The target is Cox17, the cytochrome c oxidase copper chaperone, from leotiomyceta.

Target sequence: MSWLFGSSSDKAAPAPAEPQTKPAQTDKPKPCCVCKDEKTARDDCMLFSKSDDPAKECQSMIDQYKTCMAGFGFKV

Starting antibody Fv, with each chain numbered sequentially: VH: QVQLVQSGAEVKKPGSSVKVSCKASGGSIGNHPVHWVRQAPGQGLEWMGIIILSYGILYYNQRFKGRVTITADESTSTAYMELSSLRSEDTAVYYCARVANRRRGIYGVDVWGQGTLVTVSS VL: DIVMTQTPLSLSVTPGQPASISCRSSQSLLASSGDARLHWYLQKPGQSPQLLIYEASNRFSGVPDRFSGSGSGTDFTLKISRVEAEDVGVYYCMQLLQLPITFGQGTKLEIK

This is the structural model for those sequences.
């Protein structure tokens, strides 16, 4: 069952179930897979910062990634 | 200032794993990049990966994909590199390093551990 | 990956004479900030690498002024104006512009 409504049924058979899909679970992407541009910007700043305190220099990019991830329900 | 002290030399059999530790003294480890670099006998330097613990930033050289695991423990100021499925070609000295860009107006920090010889032989 | 190519791979020098080592990168090492992300290391026999020159031309703390670096873009040079016995070892260029970090093959300096 690769798509649809209530399943038919449900019942029966296998399982694959239709799913409703309470999709909140199935629609929610993994942390690895969202906010990629924001993560790349934060990581590049932190990795190549010339500052003794990279977090201060990179604070805006840290905050941008954190805000983006919070929009998907992830805390970073 | 900051010193990096690594665990001692190890002799391993093919197919096993090794975990090398790198303890920072005189400074924090969690907010700075820690690199891992290896050098086979008589050969050049090969970058393995990097961690910035406090931000969960972790990148590996693709040549080691699947075999290298880099971790760190902020409470002990210690970074770790684990290399699995060892082969004779993995015989090398393994270094941890803080290789940082220079800050404007002052010299940057550049500190290498003393190296850990890992010998893989039957 | 940025490929770093050093020449020569081996260099034998009479004490007091100059030495020159070239490093070429497969793409520009100029960061958006205007800095060249090229560094030179010396690994003396039995020791860990130690930084000599950062950002192509700046001597690291404690490095004698007989060492100098120059170059930009893709072509870089390390010069030793008068080689001394303590300069023996392997010299590496390294780029710190992007991951993976890459090194030149190394240039072994010997005294003849």
């Amino acid at each position: 069952m690769s798509w649809l409504f209530g399943s038919s049924s449900d019942k029966a058979a296998p399982a694959p179930a239709e799913p409703q899909t309470k999709p909140a679970q199935t629609d929610k992407p993994k942390p690895c897979c969202v906010c990629k541009d924001e993560k790349t910007a934060r990581d590049d700043c932190m990795l190549f910062s010339k500052s003794d305190d990279p977090a201060k220099e990179c604070q805006s990019m840290i905050d941008q990634y954190k805000t983006c991830m919070a929009g998907f329900g992830f805390k970073v | 200032q900051v010193q990096l002290v690594q665990s001692g030399a190890e002799v391993k059999k093919p197919g096993s794993s090794v975990k090398v530790s790198c303890k920072a003294s005189g400074g924090s480890i969690g907010n700075h990049p820690v690199h891992w670099v290896r050098q086979a006998p008589g050969q050049g330097l090969e970058w393995m990966g990097i961690i910035i613990l406090s931000y969960g930033i972790l990148y590996y050289n693709q040549r080691f994909k699947g075999r290298v695991t880099i971790t760190a423990d902020e409470s002990t100021s210690t970074a770790y590199m684990e290399l699995s499925s060892l082969r004779s070609e993995d015989t090398a000295v393994y270094y941890c390093a803080r290789v940082a860009n220079r800050r404007r107006g002052i010299y940057g920090v550049d500190v290498w551990g003393q190296g850990t010889l890992v010998t893989v032989s039957s | 990956d940025i490929v770093m190519t050093q020449t020569p791979l081996s260099l034998s020098v009479t004490p007091g004479q100059p030495a020159s080592i070239s490093c070429r990168s497969s793409q520009s090492l100029l960061a958006s900030s205007g800095d060249a992300r090229l560094h030179w290391y010396l690994q003396k026999p039995g020791q860990s690498p130690q930084l000599l020159i950062y950002e192509a031309s700046n001597r690291f703390s404690g490095v004698p002024d007989r060492f100098s670096g120059s170059g930009s873009g893709t072509d870089f040079t390390l010069k030793i104006s008068r080689v001394e016995a303590e300069d023996v070892g392997v010299y590496y260029c390294m780029q710190l512009l992007q991951l993976p970090i890459t090194f030149g093959q190394g240039t072994k300096l010997e005294i003849k």

All structures and effects described here come from computation, not from experiment.

In the first trial, introduce heavy-chain I57A and what you get is a large decline in predicted binding. In the starting design, our baseline, this CDR-H2 isoleucine nestles against the target's helical residues R42, D43, M46 and L47. With alanine, the antibody has no reliably modelled position on the target. A lone methyl group is probably too small to cover that surface, and I57 stays.

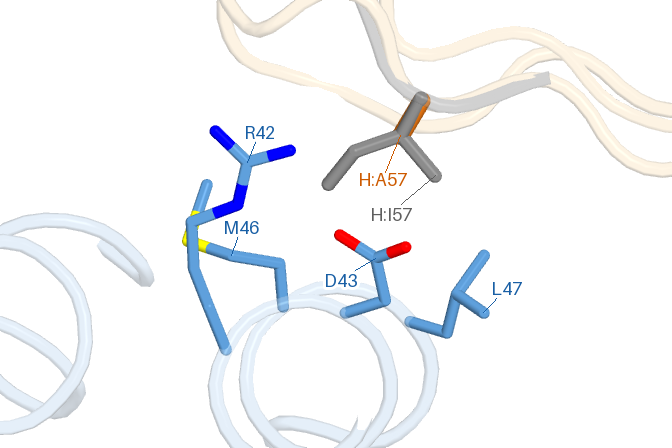
Heavy-chain I57A laid onto the earlier pose, with the old side chain in gray, the new one in orange and target R42, D43, M46 and L47 in blue. Throughout, dashed lines are the polar contacts of just the one model drawn; the text follows the consensus of the predictions, so the two can differ.

Consider light-chain D35N, which tends to leave predicted binding alone. The CDR-L1 aspartate forms a salt bridge with target K50, whereas the neutral asparagine only grazes it. The pose shifts, and light-chain L96 loses contact with target F48. This particular salt bridge seems dispensable, but the edit brings no gain and is not kept.

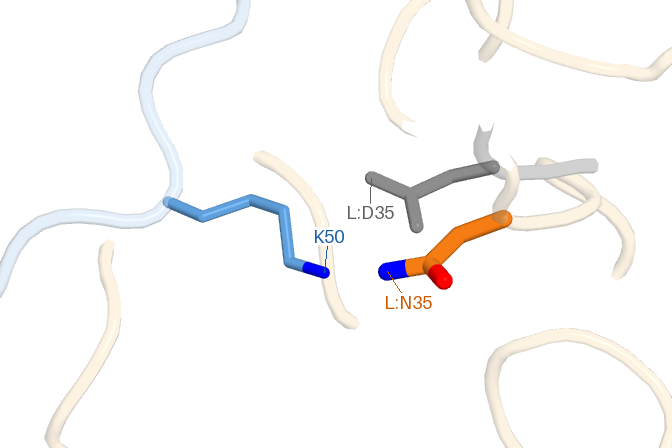
Light-chain D35N beside target K50.

For heavy-chain Y55F with light-chain L97V, the computed binding call is essentially unchanged from the baseline. Like the tyrosine, F55 rests against target M46, A55 and I62 and makes a backbone hydrogen bond to R42, suggesting that the hydroxyl adds little. Light-chain position 97 just brushes target F48 either way. Neither edit is carried forward.

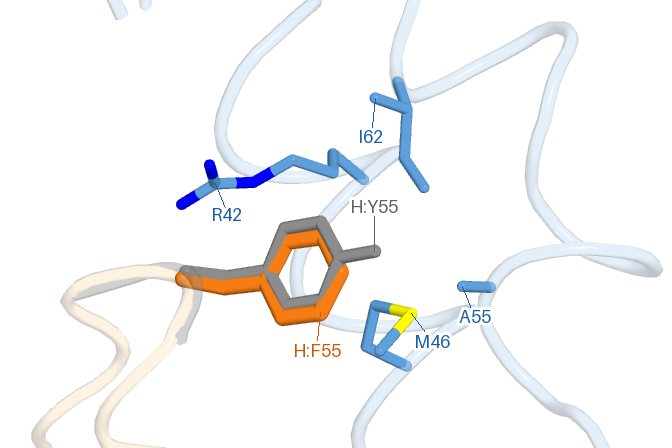
Heavy-chain Y55F among target R42, M46, A55 and I62.

Against the target, the heavy-chain Y59L form is predicted to perform worse than the baseline. The CDR-H2 tyrosine hydrogen-bonds to target D43 and lies against both D43 and L47. Leucine is hydrophobic but shorter, and its side chain cannot make that bond, which may be why the variant's placement becomes uncertain. Y59 stays.

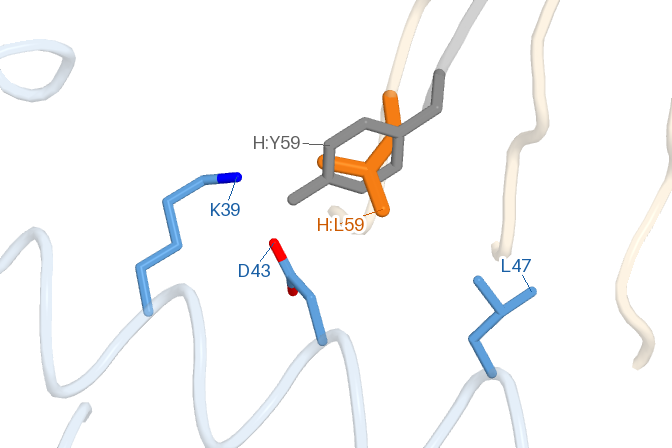
Heavy-chain Y59L with target K39, D43 and L47.

The variant combining heavy-chain N31G and I57W is expected to bind far less avidly than the baseline. N31, in CDR-H1, only skims target M46, while I57 sits snugly on the helix. With both replaced, no dependable pose emerges, and the pair is dropped. Crowding by the bulky tryptophan is a plausible cause, though this trial cannot separate it from the effect of the glycine.

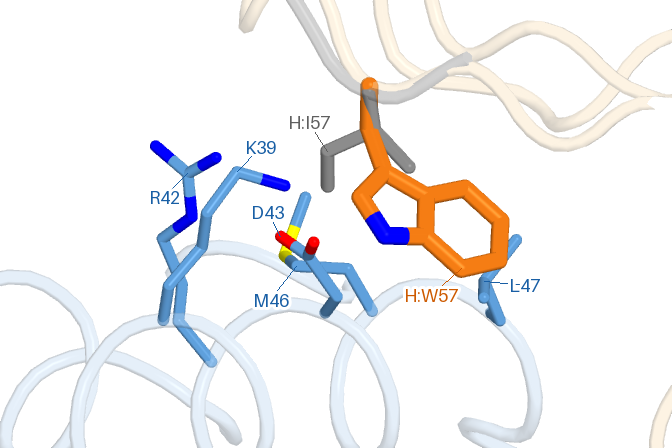
Heavy-chain I57W laid onto the earlier pose, with target K39, R42, D43, M46 and L47.

As far as predicted binding goes, heavy-chain R104D is beneficial. The edit turns a positive charge in CDR-H3 into a negative one, yet neither side chain keeps up a contact with the target, so the contacts do not explain the gain. R104D joins the baseline.

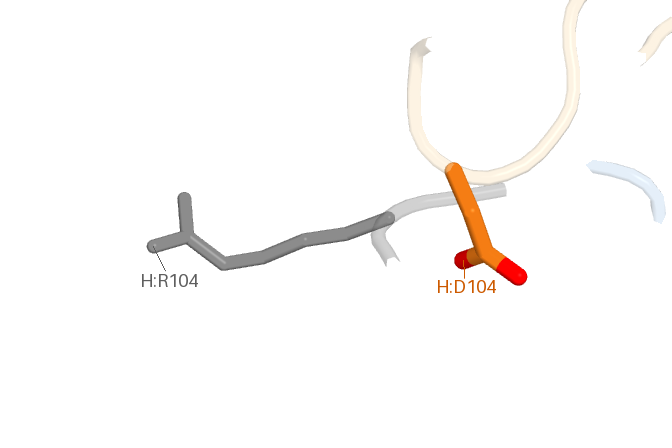
Heavy-chain R104D, with no target residue near enough to be drawn.

Introduce heavy-chain Y59R and what you get is a decline in modelled binding. Arginine forms salt bridges with target D43 and D44, but it also brings its positive charge close to target K39 and gives up the tyrosine's packing on L47. The pose moves, and heavy-chain Y55 parts from target I62. The salt bridges apparently do not repay those costs, so the edit is set aside.

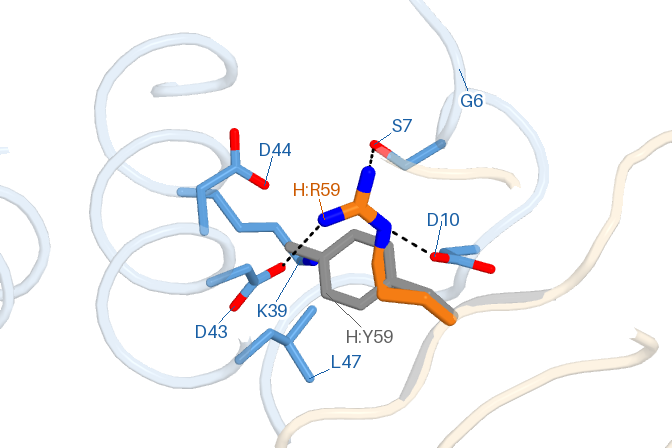
Heavy-chain Y59R with the old binder laid onto the new pose, near target residues including K39, D43, D44 and L47.

Consider heavy-chain V99R with heavy-chain Y107F, a pair that greatly improves predicted binding. Neither of the old CDR-H3 residues engages the target consistently. Now R99 hydrogen-bonds to the backbone of target K50 and S51 and leans on K50, while F107 settles against target F48, S49 and K50. In CDR-H1, heavy-chain H32 and P33 also pick up contacts with target P54 and L47, respectively.

Arginine's long reach and hydrogen-bond donors plausibly suit the exposed backbone of a loop, and phenylalanine offers a nonpolar face to the neighboring patch. This trial cannot divide the credit, and both edits enter the baseline.

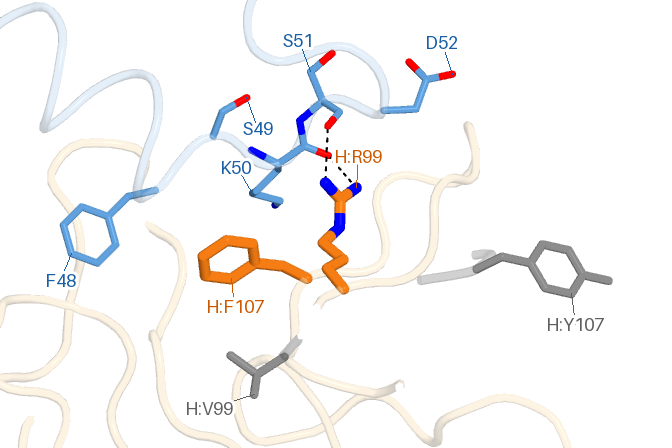
Heavy-chain V99R and Y107F with the old binder laid onto the new pose, alongside target F48, S49, K50, S51 and D52.

For heavy-chain Y55P, the computed binding call is about the same as for the baseline. Proline loses the backbone hydrogen bond to target R42 and the contact with A55, but it fits against R42, M46 and I62. Nonpolar contact seems to be enough here, even without an aromatic ring. The baseline keeps Y55.

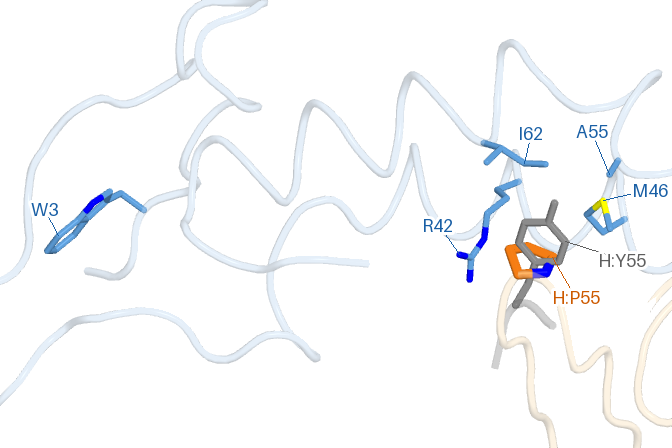
Heavy-chain Y55P with target W3, R42, M46, A55 and I62.

Against the target, the heavy-chain Y59N form is predicted to perform worse than the baseline. Asparagine preserves the hydrogen bond to target D43 but not the packing on D43 and L47. In the shifted pose, heavy-chain L58 gains a backbone hydrogen bond to target K39, and heavy-chain R102 meets target D52 and P54. Meanwhile, heavy-chain H32 and Y55 come away from target P54 and I62, and heavy-chain R99 loses its bond to the target's K50 backbone. A hydrogen bond alone appears unable to replace the tyrosine, which stays.

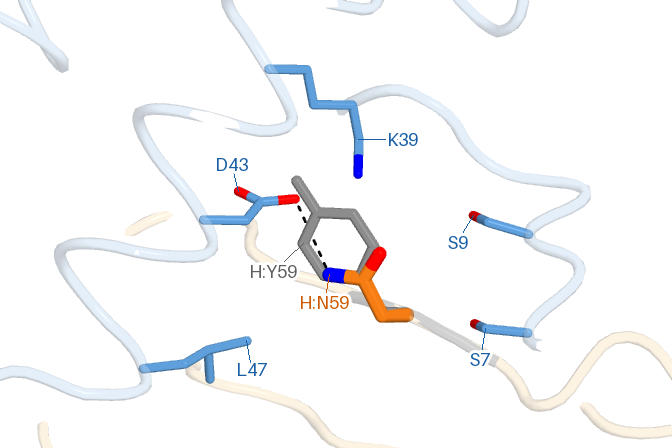
Heavy-chain Y59N with the old binder laid onto the new pose, near target residues including K39, D43 and L47.

The variant carrying heavy-chain L53A and R99E is expected to bind less avidly than the baseline. Position 53, in CDR-H2, has no lasting target contact before or after, while E99 loses the arginine's hold on target K50 and S51. The pose changes, with heavy-chain R102 bonding to the target's S49 backbone and resting on K50 and S51, as heavy-chain H32 and P33 leave target P54 and L47. Glutamate's inability to donate hydrogen bonds is a likely cause, though the edits come together. The pair is not kept.

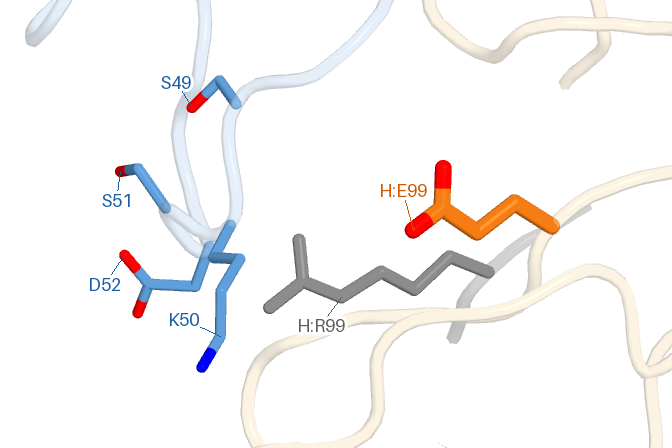
Heavy-chain R99E with target S49, K50, S51 and D52.

As far as modelled binding goes, heavy-chain R103H is neutral. The CDR-H3 arginine lies against D52 in the target's loop, and histidine hydrogen-bonds to that residue instead. One contact seems about as useful as the other, so the baseline is unchanged.

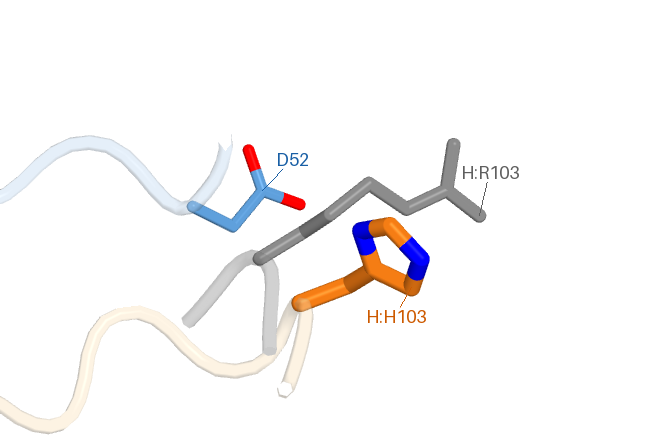
Heavy-chain R103H beside target D52.

Introduce heavy-chain R99E with light-chain Q98W and what you get is a steep decline in predicted binding. In the baseline, R99 holds the target's loop backbone and Q98, in CDR-L3, hardly reaches target F48. The variant cannot be placed with confidence. Losing the arginine probably hurts, and tryptophan's bulk may add to the damage, but neither effect is isolated. Both edits are dropped.

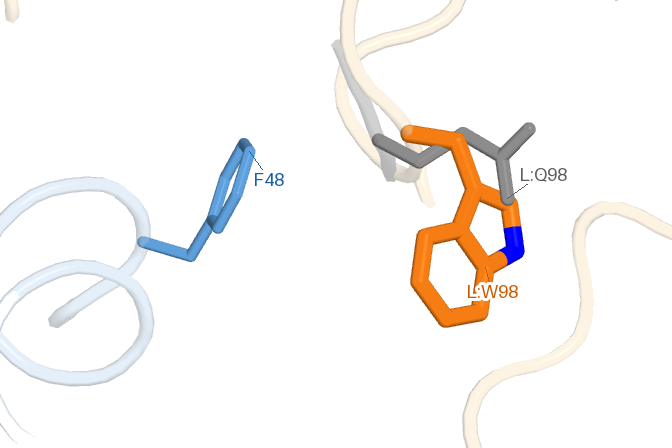
Light-chain Q98W laid onto the earlier pose, beside target F48.

Consider heavy-chain R103E, which tends to leave computed binding where it is. Glutamate rests against target D52 as the arginine does, although this puts negative charges close together. The position appears tolerant even of a charge reversal. R103 remains.

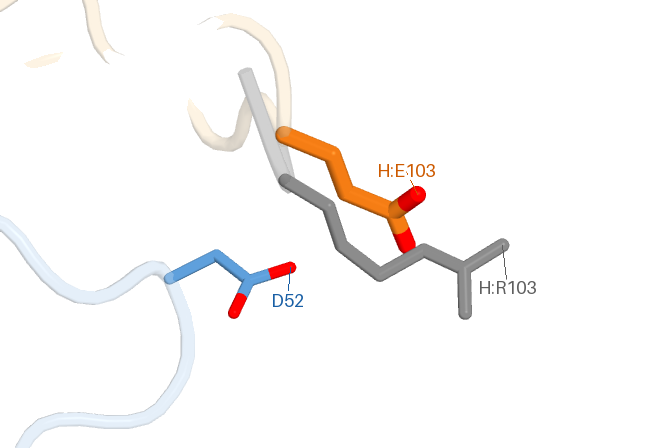
Heavy-chain R103E beside target D52.

For heavy-chain L53A alone, the computed binding call is an improvement on the baseline. Neither leucine nor alanine touches the target consistently, so the contacts leave the reason open. The result does point to R99E as the harmful member of their earlier pairing, and shows how a useful edit can be masked by its partner. L53A is carried forward.

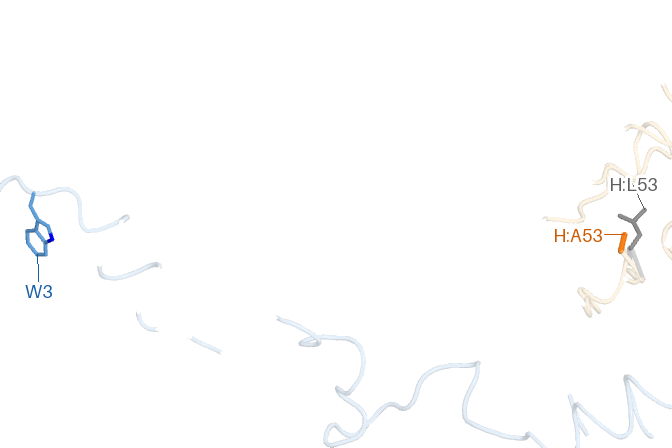
Heavy-chain L53A with target W3.

Against the target, the heavy-chain R99Q form is predicted to perform worse than the baseline. In this baseline, R99 hydrogen-bonds to the backbone of target S49, K50 and S51 and presses on K50. Glutamine bonds to the backbone of target L47 instead. Heavy-chain N101 gains contact with target P54, but heavy-chain H32 loses target D52 and P54, and heavy-chain P33 loses target L47. A shorter, neutral donor seemingly cannot span the loop. Because heavy-chain F107 is still present, this supports a role for the arginine itself, and R99 stays.

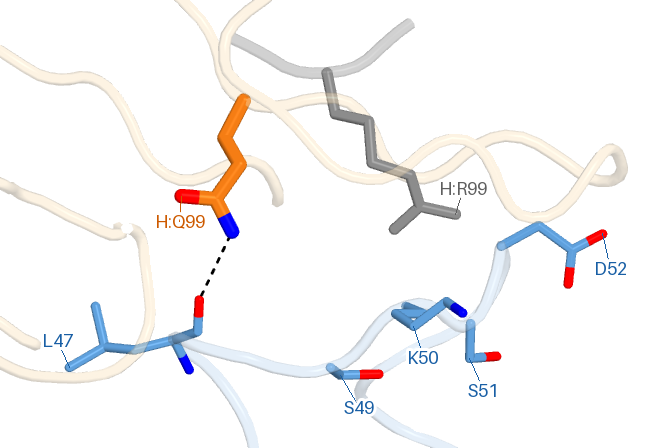
Heavy-chain R99Q with target L47, S49, K50, S51 and D52.

The heavy-chain R103K variant is expected to bind about as well as the baseline. Lysine keeps both the positive charge and the contact with target D52, in line with the tolerance already seen here. The edit is not adopted.

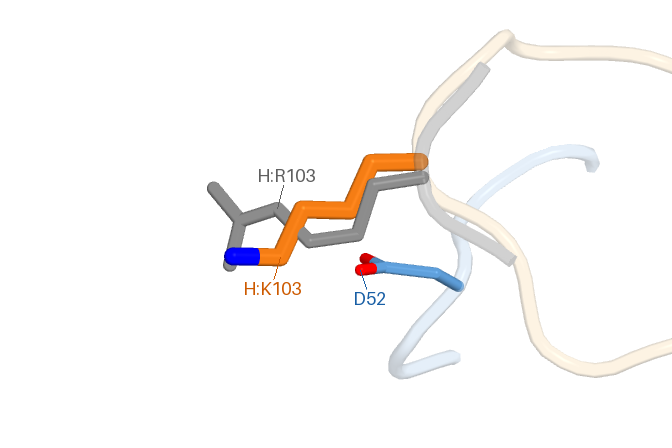
Heavy-chain R103K beside target D52.

The best design overall carries heavy-chain L53A, V99R, R104D and Y107F, with the light chain unchanged. It is predicted to bind far better than the start, and its interface is modelled with confidence.

Final sequence: VH: QVQLVQSGAEVKKPGSSVKVSCKASGGSIGNHPVHWVRQAPGQGLEWMGIIIASYGILYYNQRFKGRVTITADESTSTAYMELSSLRSEDTAVYYCARRANRRDGIFGVDVWGQGTLVTVSS VL: DIVMTQTPLSLSVTPGQPASISCRSSQSLLASSGDARLHWYLQKPGQSPQLLIYEASNRFSGVPDRFSGSGSGTDFTLKISRVEAEDVGVYYCMQLLQLPITFGQGTKLEIK

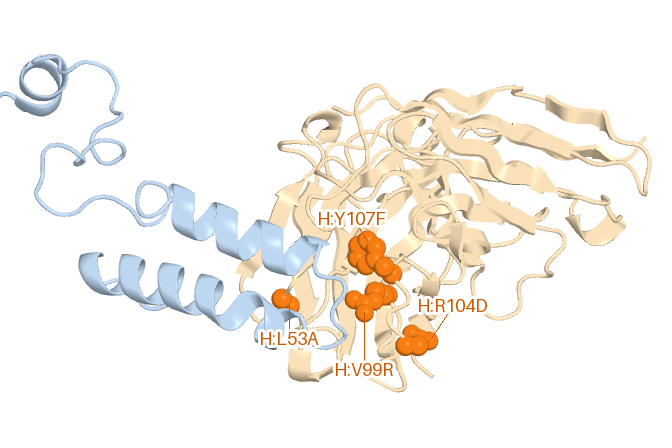
The whole final complex, with the target in pale blue, the binder in pale orange and the side chains that differ from the start as orange spheres.

The predictions favor a binder that holds both the target's helical surface from R42 to F48 and the loop that follows it. On the helix, they favor medium-sized hydrophobic side chains, with heavy-chain I50, I52 and I57 together covering target M46 and L47. Heavy-chain position 59 does best with tyrosine, which combines packing with a hydrogen bond to target D43. Heavy-chain position 55 accepts tyrosine, phenylalanine or proline against target M46 and I62.

At the loop, they favor a long hydrogen-bond donor, heavy-chain R99, along the backbone of target S49 to S51, accompanied by the ring of heavy-chain F107. Light-chain D35 and E55 pair with target K50, although the first can become asparagine, and light-chain R37 and L99 engage target F48. Heavy-chain position 103 tolerates either charge. Alanine at heavy-chain 53 and aspartate at heavy-chain 104 are preferred for reasons the contacts do not reveal.

The predictions argue against shrinking heavy-chain I57 to alanine, and possibly against enlarging it to tryptophan. They also disfavor replacing heavy-chain R99 with a shorter neutral or acidic residue, and trading heavy-chain Y59 for a side chain that offers only hydrophobic bulk, only a hydrogen bond or only charge pairing.